# Antibody Fv variants against a cyanobacterial PilZ domain-containing protein

The target is a PilZ domain-containing protein from Cyanophyceae.

Target sequence: MYQDQHPEGKRARTRHLVPVGVSVSLTLPTKKSVFVNLRDVSVQGACILRQGNLDVQEDDTVFFEAHNYDAGSKVTLRSKVCWVRNTGFNTYVGLSFVNASLSQDALTRLVA

Starting Fv, numbered sequentially along each chain: VH: QVQLVQSGAEVKKPGASVKVSCKASGYTLTSYAINWVRQAPRQGLEWMGMIISKNGDTRYAQKFKDRVTMTRDTSTSTVYMELSSLRSEDTAVYYCARRGFTKSGKSKEYWGQGTLVTVSS VL: DIVMTQTPLSLSVTPGQPASISCRSSESLQKIRGLALVYWYLHKPGQPPQLLIYLASKRESGVPDRFSGSGSGTDFTLKISRVEAEDVGVYYCMQRSNGSPTFGGGTKVEIK

Backbone model:
């Protein structure tokens, strides 16, 4: 479980870390799905970013979905919101995957 | 077996357009994107863009964004790349390609045979 | 766009001898969990490009183990431990880190 997430967004524009052809979304507690940018991902969790506001708070349950159309791979993981950081222009969210994790192979296919 | 088969060679005059086809077989077209890459004598390999076959969404390289259009026809499992306002420097071999992984988790890429487009006055 | 600079432009190798090709990016390509989105291709006349190495160091299916890739940050290397006649062609590095994928300028490998 990630506890010590330190986003670097305060000094620079957010760098989009996923390759072309990768789509990431969250399904919020309201059941609405929104597209987000993936900032970091591990076997245990993810850091995501969205311009503007994102209606989530600590301890919310969301569904993380990523589809790499270039690699033909898709993952969907139930997640807990561990932290939220709003910088005015962007919202950053730290997620911990619940009851499942990404294997190293699944992680590789997600970003390849 | 995954296969990408492209249309034949073309000769064009400057200012014309060319539309290259790429017919896909042996896999579920809508699960993958198709990339277009060209090989030009002075520039080597260049990524031109991609199309997500499921919904038709595209991403284009900045160099080509004003002149390239990628489309697909899912009923024929065919992807198209059209390049307009052709110049002599557009003379190249144009490739379609699909990336991905096998069920065993090994990386695998599939490339069309290439389409030579010659632009001359 | 990220510029990928390859050296040397050409390489003439005695069969059985090693070869080394460098690729330098205009900005750091450090990625998710240390996975750098750098790829190496071999392009032989009359054939489509062939992927050799993905994610900087992983060999594509069917590629001989005499090919290896390494590097991080801005500096990446393809090594061929023993060059064979079938290895003749133009080698390209490619990045997919951010924005449009871009190729290096190519390195022609010939047999003496």
């Amino acid at each position: 479980m990630y506890q010590d997430q330190h986003p670097e967004g305060k000094r620079a524009r957010t760098r989009h870390l996923v390759p072309v052809g990768v789509s990431v979304s969250l399904t919020l507690p309201t059941k609405k799905s929104v597209f987000v940018n993936l900032r970091d991902v591990s076997v245990q969790g993810a850091c995501i970013l969205r311009q503007g506001n994102l209606d989530v708070q600590e301890d919310d349950t969301v569904f993380f979905e990523a589809h790499n159309y270039d690699a033909g791979s898709k993952v969907t993981l139930r997640s807990k919101v561990c932290w939220v950081r709003n910088t005015g222009f962007n919202t950053y969210v730290g997620l911990s995957f619940v009851n499942a994790s990404l294997s190293q192979d699944a992680l590789t296919r997600l970003v390849a | 077996q995954v296969q990408l088969v492209q249309s034949g060679a073309e000769v064009k005059k400057p200012g014309a357009s060319v539309k290259v086809s790429c017919k896909a077989s042996g896999y579920t077209l809508t699960s993958y994107a198709i990339n277009w890459v060209r090989q030009a004598p002075r520039q080597g390999l260049e990524w031109m863009g991609m199309i997500i076959s499921k919904n038709g969404d595209t991403r284009y390289a900045q160099k080509f964004k004003d002149r390239v259009t990628m489309t697909r026809d899912t009923s024929t499992s065919t992807v198209y790349m059209e390049l307009s306002s052709l110049r002599s420097e557009d003379t190249a071999v144009y490739y379609c390609a699909r990336r991905g992984f096998t069920k065993s988790g090994k990386s695998k890429e599939y490339w069309g045979q290439g389409t030579l487009v010659t632009v001359s006055s | 766009d990220i510029v990928m600079t390859q050296t040397p432009l050409s390489l003439s190798v005695t069969p059985g001898q090693p070869a080394s090709i460098s690729c330098r990016s205009s900005e750091s390509l450090q990625k998710i969990r240390g996975l750098a989105l750098v790829y190496w291709y071999l392009h032989k006349p009359g054939q489509p490009p062939q992927l050799l190495i993905y994610l900087a160091s992983k060999r594509e299916s069917g590629v001989p183990d005499r090919f290896s890739g390494s590097g991080s940050g801005t500096d990446f290397t393809l090594k061929i431990s023993r060059v064979e006649a079938e290895d003749v062609g133009v080698y390209y590095c490619m990045q997919r880190s951010n924005g449009s994928p871009t190729f290096g300028g190519g390195t022609k490998v010939e047999i003496k």

All structures and binding outcomes here are computational predictions; none has been measured.

## 1. Heavy-chain R99Q

Heavy-chain R99Q is predicted to destabilize the complex severely. In the starting design, this CDR-H3 arginine forms a salt bridge with target D70 and a hydrogen bond to the target A112 backbone. Glutamine cannot supply the charge, but the mutant has no reliable docked position, so the cause remains uncertain.

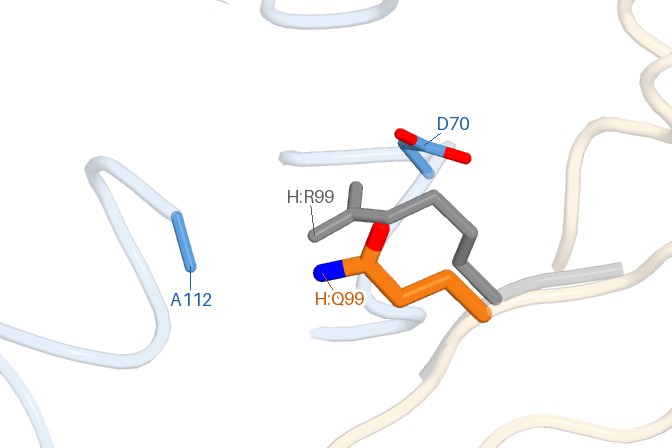
Heavy-chain R99Q near target D70 and A112, with the old side chain gray, the new one orange and target residues blue. These views use one predicted model apiece and draw its polar contacts as dashes; some don't hold up in repeat predictions, and the text doesn't count them.

## 2. Heavy-chain T30S

Heavy-chain T30S leaves predicted affinity essentially unchanged and is not kept. Both residues only graze target Y69 from CDR-H1, suggesting that the threonine methyl group contributes little.

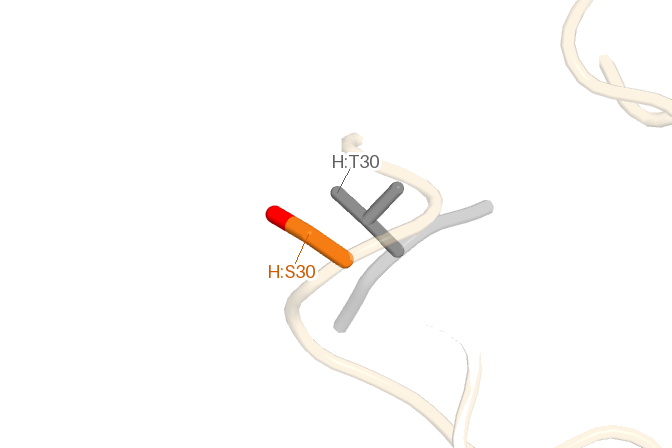
Heavy-chain T30S, with no target residue close enough to draw.

## 3. Light-chain R96K

With light-chain R96K, predicted affinity rises sharply, and this mutant becomes the current lead. The CDR-L3 lysine preserves the salt bridge with target D70 and the hydrogen bond to the A112 backbone. It packs against target V20, whereas arginine packs against P19 and bonds to the V20 backbone. The smaller charged group may fit this partly nonpolar site better.

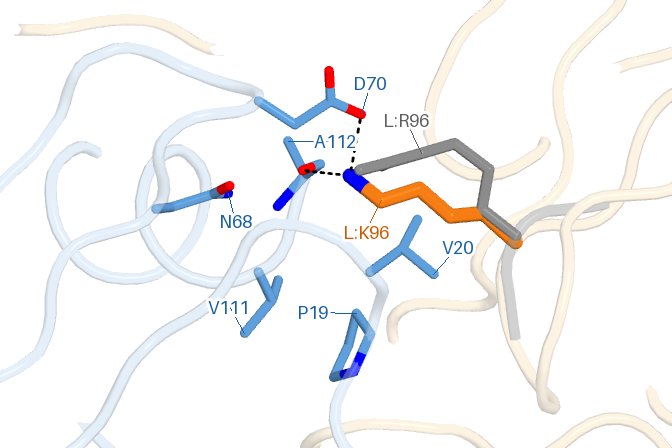
Light-chain R96K among target P19, V20, D70 and A112.

## 4. Heavy-chain I52L with light-chain Y39H and G99L

Combining heavy-chain I52L with light-chain Y39H and G99L is expected to hurt badly. Heavy-chain L52 still meets target Y69, and light-chain L99 adds packing against target V20, but light-chain H39 loses the tyrosine's faint contact with target V111 and A112. Heavy-chain R99 also loses its salt bridge to target D70, and light-chain K96 its bond to target A112. This disturbed polar network may explain the decline, which cannot be assigned to one mutation.

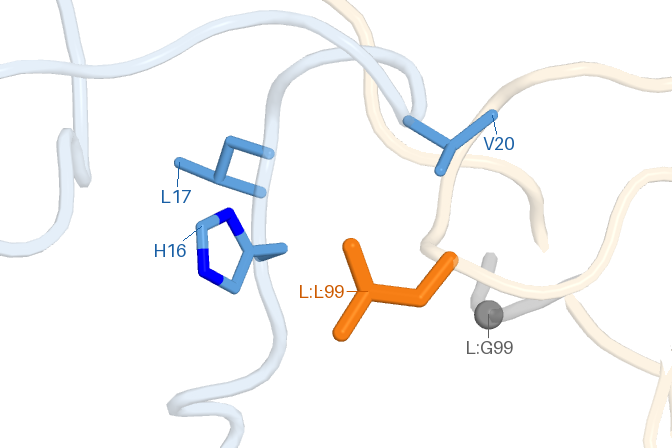
Light-chain G99L beside target H16, L17 and V20.

## 5. Heavy-chain Y32S

The modelled interface deteriorates greatly with heavy-chain Y32S. The CDR-H1 tyrosine lies against target A71 and G72, small residues that leave room for a flat ring. Serine is probably too short to cover them, and the mutant cannot be docked with confidence.

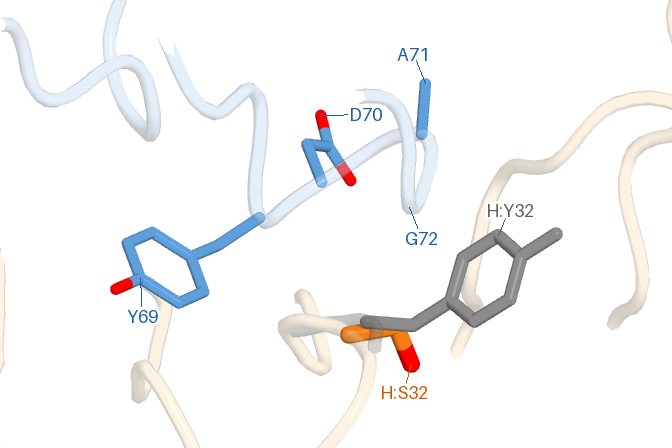
Heavy-chain Y32S beside target Y69, D70, A71 and G72.

## 6. Heavy-chain I52D

Heavy-chain I52D is predicted to impair binding severely. Isoleucine in CDR-H2 rests against target Y69, while the aspartate mutant yields no dependable binding geometry. Replacing hydrophobic packing with a charge beside the aromatic ring is a likely cost.

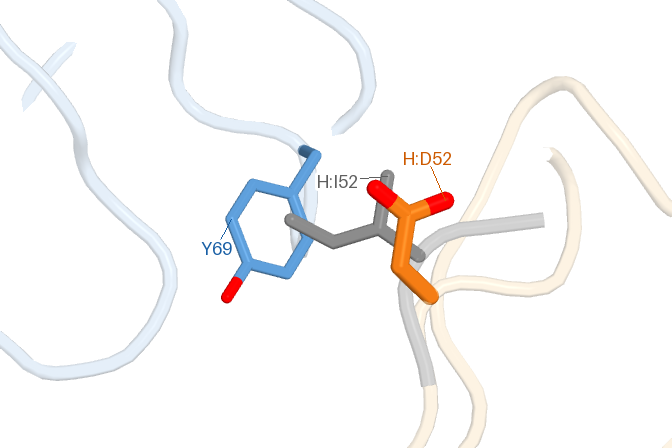
Heavy-chain I52D next to target Y69.

## 7. Heavy-chain L29F with light-chain E60A and G99L

Together, heavy-chain L29F and light-chain E60A and G99L are predicted to stabilize the complex, and all three enter the current lead. The first two positions make no persistent target contact before or after. In CDR-L3, leucine packs against target V20, which glycine only brushes, and light-chain R33 gains contact with target L107. Added nonpolar packing is a plausible cause, but G99L also appears in the unfavorable mutant 4, and its own effect is not isolated.

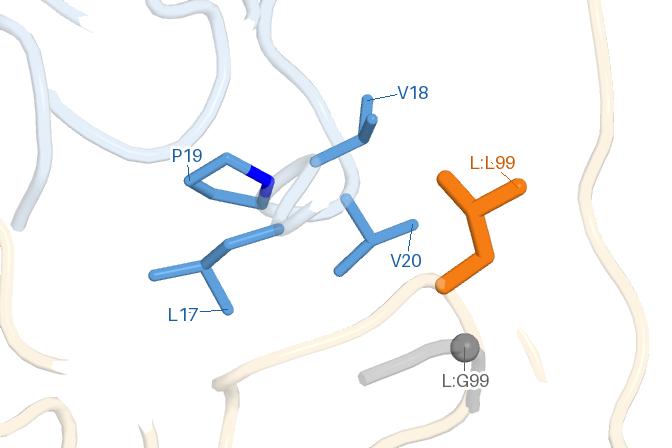
Light-chain G99L near target L17, V18, P19 and V20.

## 8. Heavy-chain R99A

Predicted affinity holds about steady with heavy-chain R99A, which is not carried forward. Alanine still touches target D70 but loses the salt bridge. Packing shifts elsewhere, and new hydrogen bonds join heavy-chain G100 and R59 to the backbones of target D70 and V20, respectively, perhaps compensating. The charge thus appears dispensable in the current lead; the contrast with R99Q may reflect alanine's smaller size or the intervening mutations.

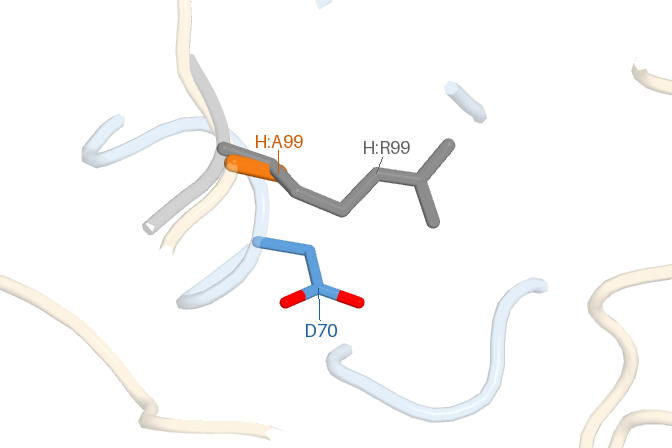
Heavy-chain R99A next to target D70.

## 9. Heavy-chain G100H

Predicted affinity falls steeply with heavy-chain G100H. The CDR-H3 glycine sits at the edge of target D70 and A71, and histidine only skims A71. Despite some new contacts elsewhere, light-chain L37, K96 and L99 lose their packing against target P19, D70 and V20, respectively. The added bulk may shift the Fv on the target.

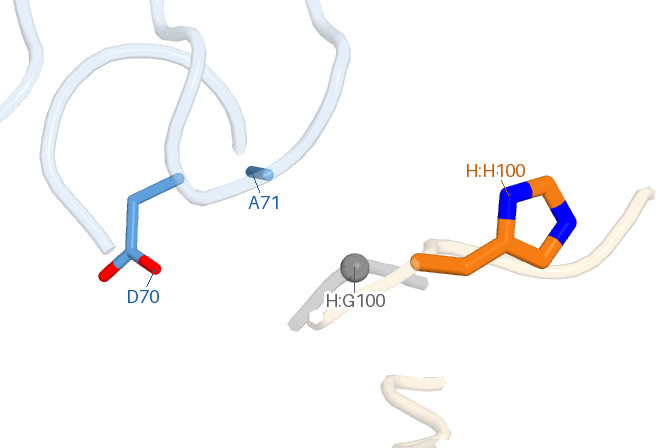
Heavy-chain G100H beside target D70 and A71.

## 10. Light-chain R33G

Light-chain R33G is predicted to improve binding and joins the current lead. The CDR-L1 arginine forms a salt bridge with target D40 and contacts S42 and L107. Glycine instead uses its backbone to hydrogen-bond with target D40 and V41, while light-chain L35 and heavy-chain F101 gain packing against target V111 and T108, respectively. Removing the side chain may let the loop settle closer to the target strand.

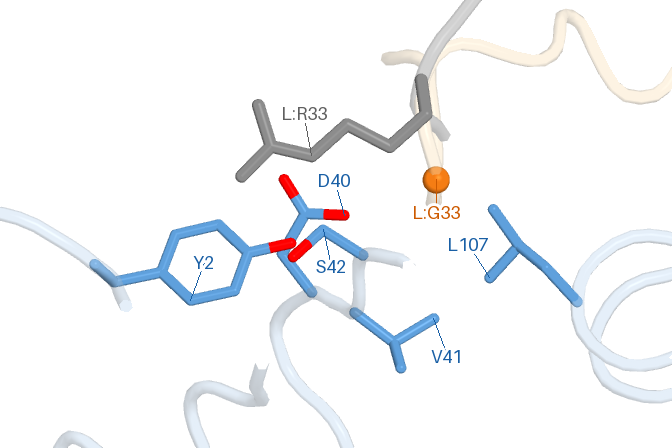
Light-chain R33G near target D40, V41, S42 and L107.

## 11. Light-chain I32L

Light-chain I32L is expected to make little difference, so isoleucine stays. Both CDR-L1 side chains pack against target P19 and V111. Leucine also reaches target L38 and D40, without evident benefit.

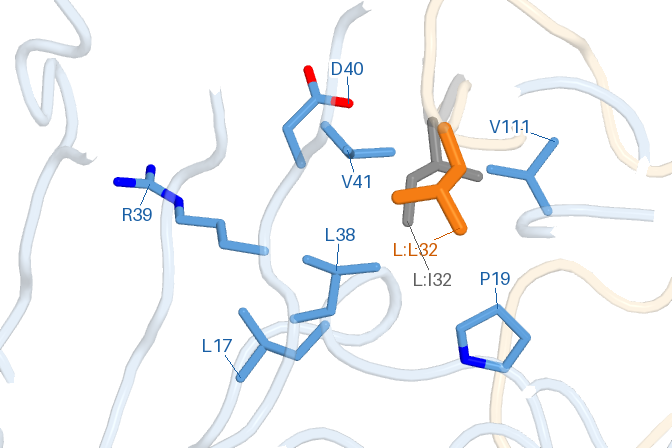
Light-chain I32L among target P19, L38, D40 and V111.

## 12. Heavy-chain R59L

Heavy-chain R59L is roughly neutral for predicted binding and is not adopted. Either CDR-H2 residue packs against target V20, although heavy-chain M50 loses contact with target D70 in the mutant. The position appears to supply nonpolar surface more than charge.

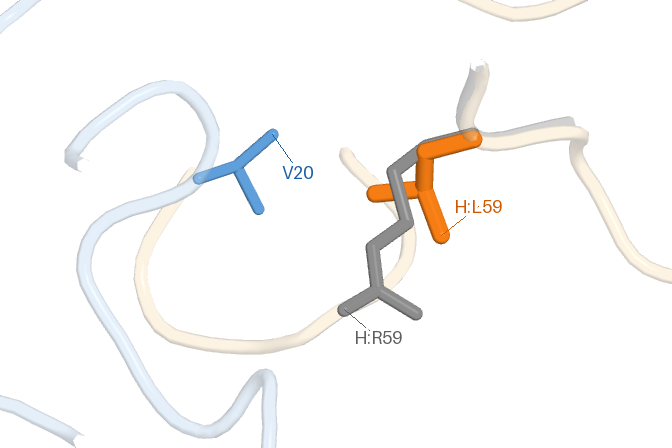
Heavy-chain R59L next to target V20.

## 13. Light-chain N98Y, L99R and P101R

The modelled interface deteriorates with light-chain N98Y, L99R and P101R. In CDR-L3, Y98 gains packing against target L17, but R99 gives up the leucine's contact, now with target V18. Light-chain R101 trades packing against target V20 for a salt bridge with D70, and light-chain K96 shifts its packing from those two residues to target P19. Lost hydrophobic contact and crowded positive charges could both contribute.

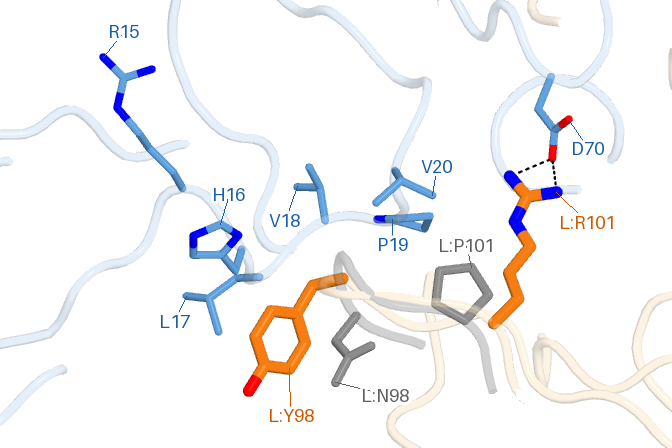
Light-chain N98Y and P101R near target L17, V18, V20 and D70.

## 14. Light-chain Q30I, L55N and L99M

Light-chain Q30I, L55N and L99M are jointly predicted to impair binding. Position 30 moves from target L17 to R15, and position 99 from target V18 to L17. In CDR-L2, asparagine only grazes target A112, where leucine packs, and light-chain K58 loses target T108. Looser contact with the target's C-terminal end may matter, though the mutations are not separated.

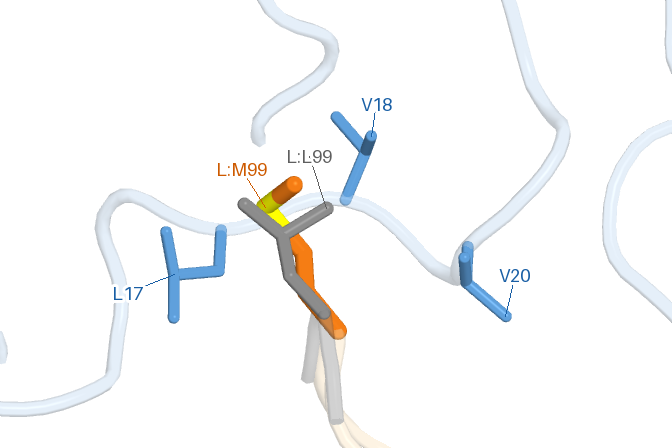
Light-chain L99M beside target L17, V18 and V20.

## 15. Heavy-chain Y32G, I52L and F101Q

Predicted affinity falls with heavy-chain Y32G, I52L and F101Q. Leucine maintains contact with target Y69, but glycine abandons the packing against A71 and G72. Glutamine retains only R109 from the target patch of A71, T108, R109 and A112 that phenylalanine covers. Losing both rings is a reasonable explanation, with neither one's share resolved.

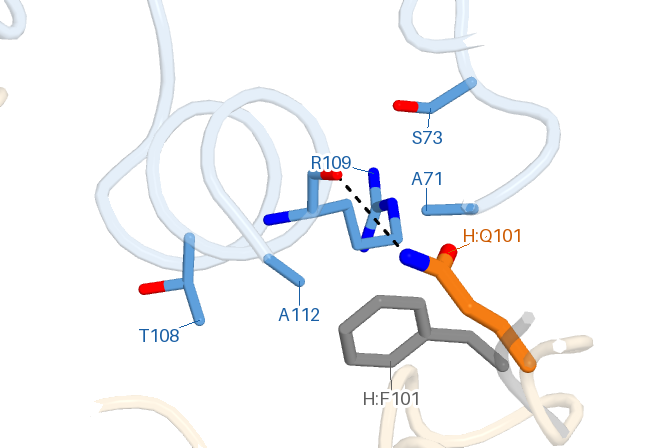
Heavy-chain F101Q among target A71, T108, R109 and A112.

## 16. Light-chain K96R

The light-chain reversion K96R is expected to hurt, so lysine remains. Arginine keeps the target D70 salt bridge and adds hydrogen bonds to target N68 and the V20 and V111 backbones. However, it loses packing against V20, and heavy-chain F101 loses target T108. As in mutant 3, fit seems to outweigh extra hydrogen bonds.

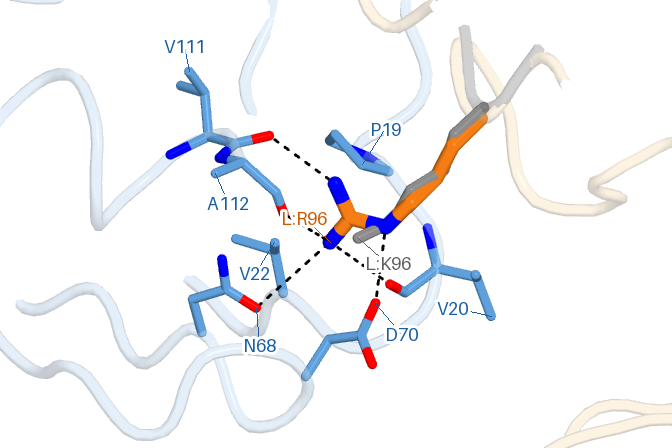
Light-chain K96R among target V20, N68, D70, V111 and A112.

## 17. Heavy-chain Y32V and G105E with light-chain S97P

Heavy-chain Y32V and G105E with light-chain S97P are predicted to destabilize the complex. Valine makes only marginal contact with target A71 and G72, where tyrosine packs. Glutamate gains a salt bridge with target R109 but presses a like charge against target D105, which glycine barely reaches. Proline, like serine, stays peripheral. The lost ring and charge repulsion are plausible but unseparated causes.

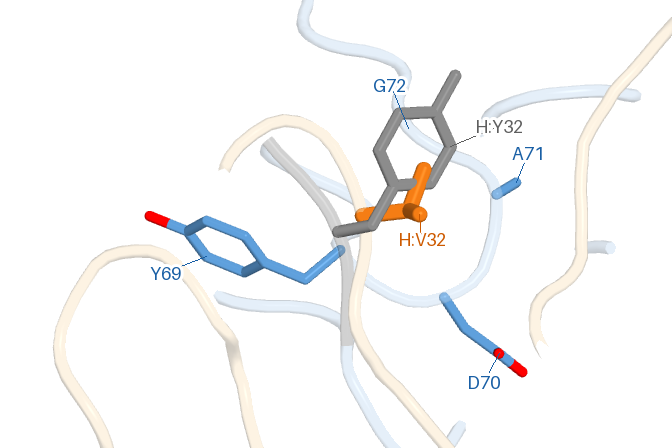
Heavy-chain Y32V beside target Y69, D70, A71 and G72.

## Final design and target preferences

Mutant 10 ranks highest, with predicted binding far better than that of the starting design. It carries heavy-chain L29F and light-chain R33G, E60A, R96K and G99L.

Final sequence: VH: QVQLVQSGAEVKKPGASVKVSCKASGYTFTSYAINWVRQAPRQGLEWMGMIISKNGDTRYAQKFKDRVTMTRDTSTSTVYMELSSLRSEDTAVYYCARRGFTKSGKSKEYWGQGTLVTVSS VL: DIVMTQTPLSLSVTPGQPASISCRSSESLQKIGGLALVYWYLHKPGQPPQLLIYLASKRASGVPDRFSGSGSGTDFTLKISRVEAEDVGVYYCMQKSNLSPTFGGGTKVEIK

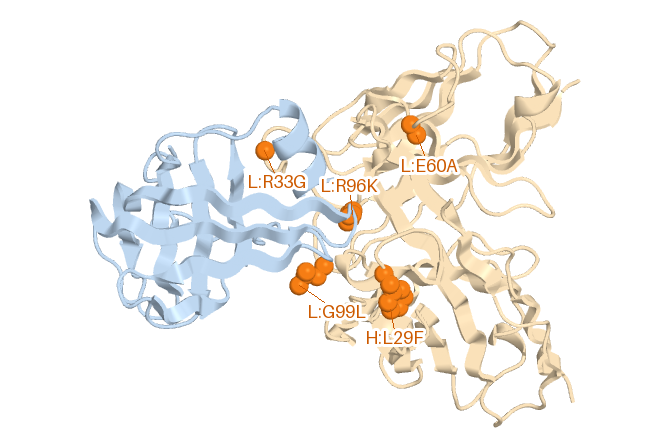
The final complex, with the target pale blue, the binder pale orange and side chains that differ from the start as orange spheres.

The predictions favor polar partners for target D70, surrounded by nonpolar packing. Lysine is preferred over arginine at light-chain 96, with heavy-chain N35 adding a hydrogen bond. Heavy-chain 99 tolerates alanine in an improved background, although glutamine fares badly in the starting one.

Around this center, the models favor an aromatic ring at heavy-chain 32 against target A71 and G72, a hydrophobic residue at heavy-chain 52 against target Y69, and probably a ring at heavy-chain 101 against the target's C-terminal helix. Glycine suits light-chain 33, where the backbone bonds to the target strand, and heavy-chain 100. Isoleucine or leucine serves at light-chain 32, and combined mutants tentatively support keeping light-chain L55, L99 and P101.

The predictions argue against shrinking heavy-chain Y32, placing an acid at heavy-chain 52 or adding bulk at heavy-chain 100. Less certainly, they disfavor further positive charge around target D70 and negative charge beside target D105.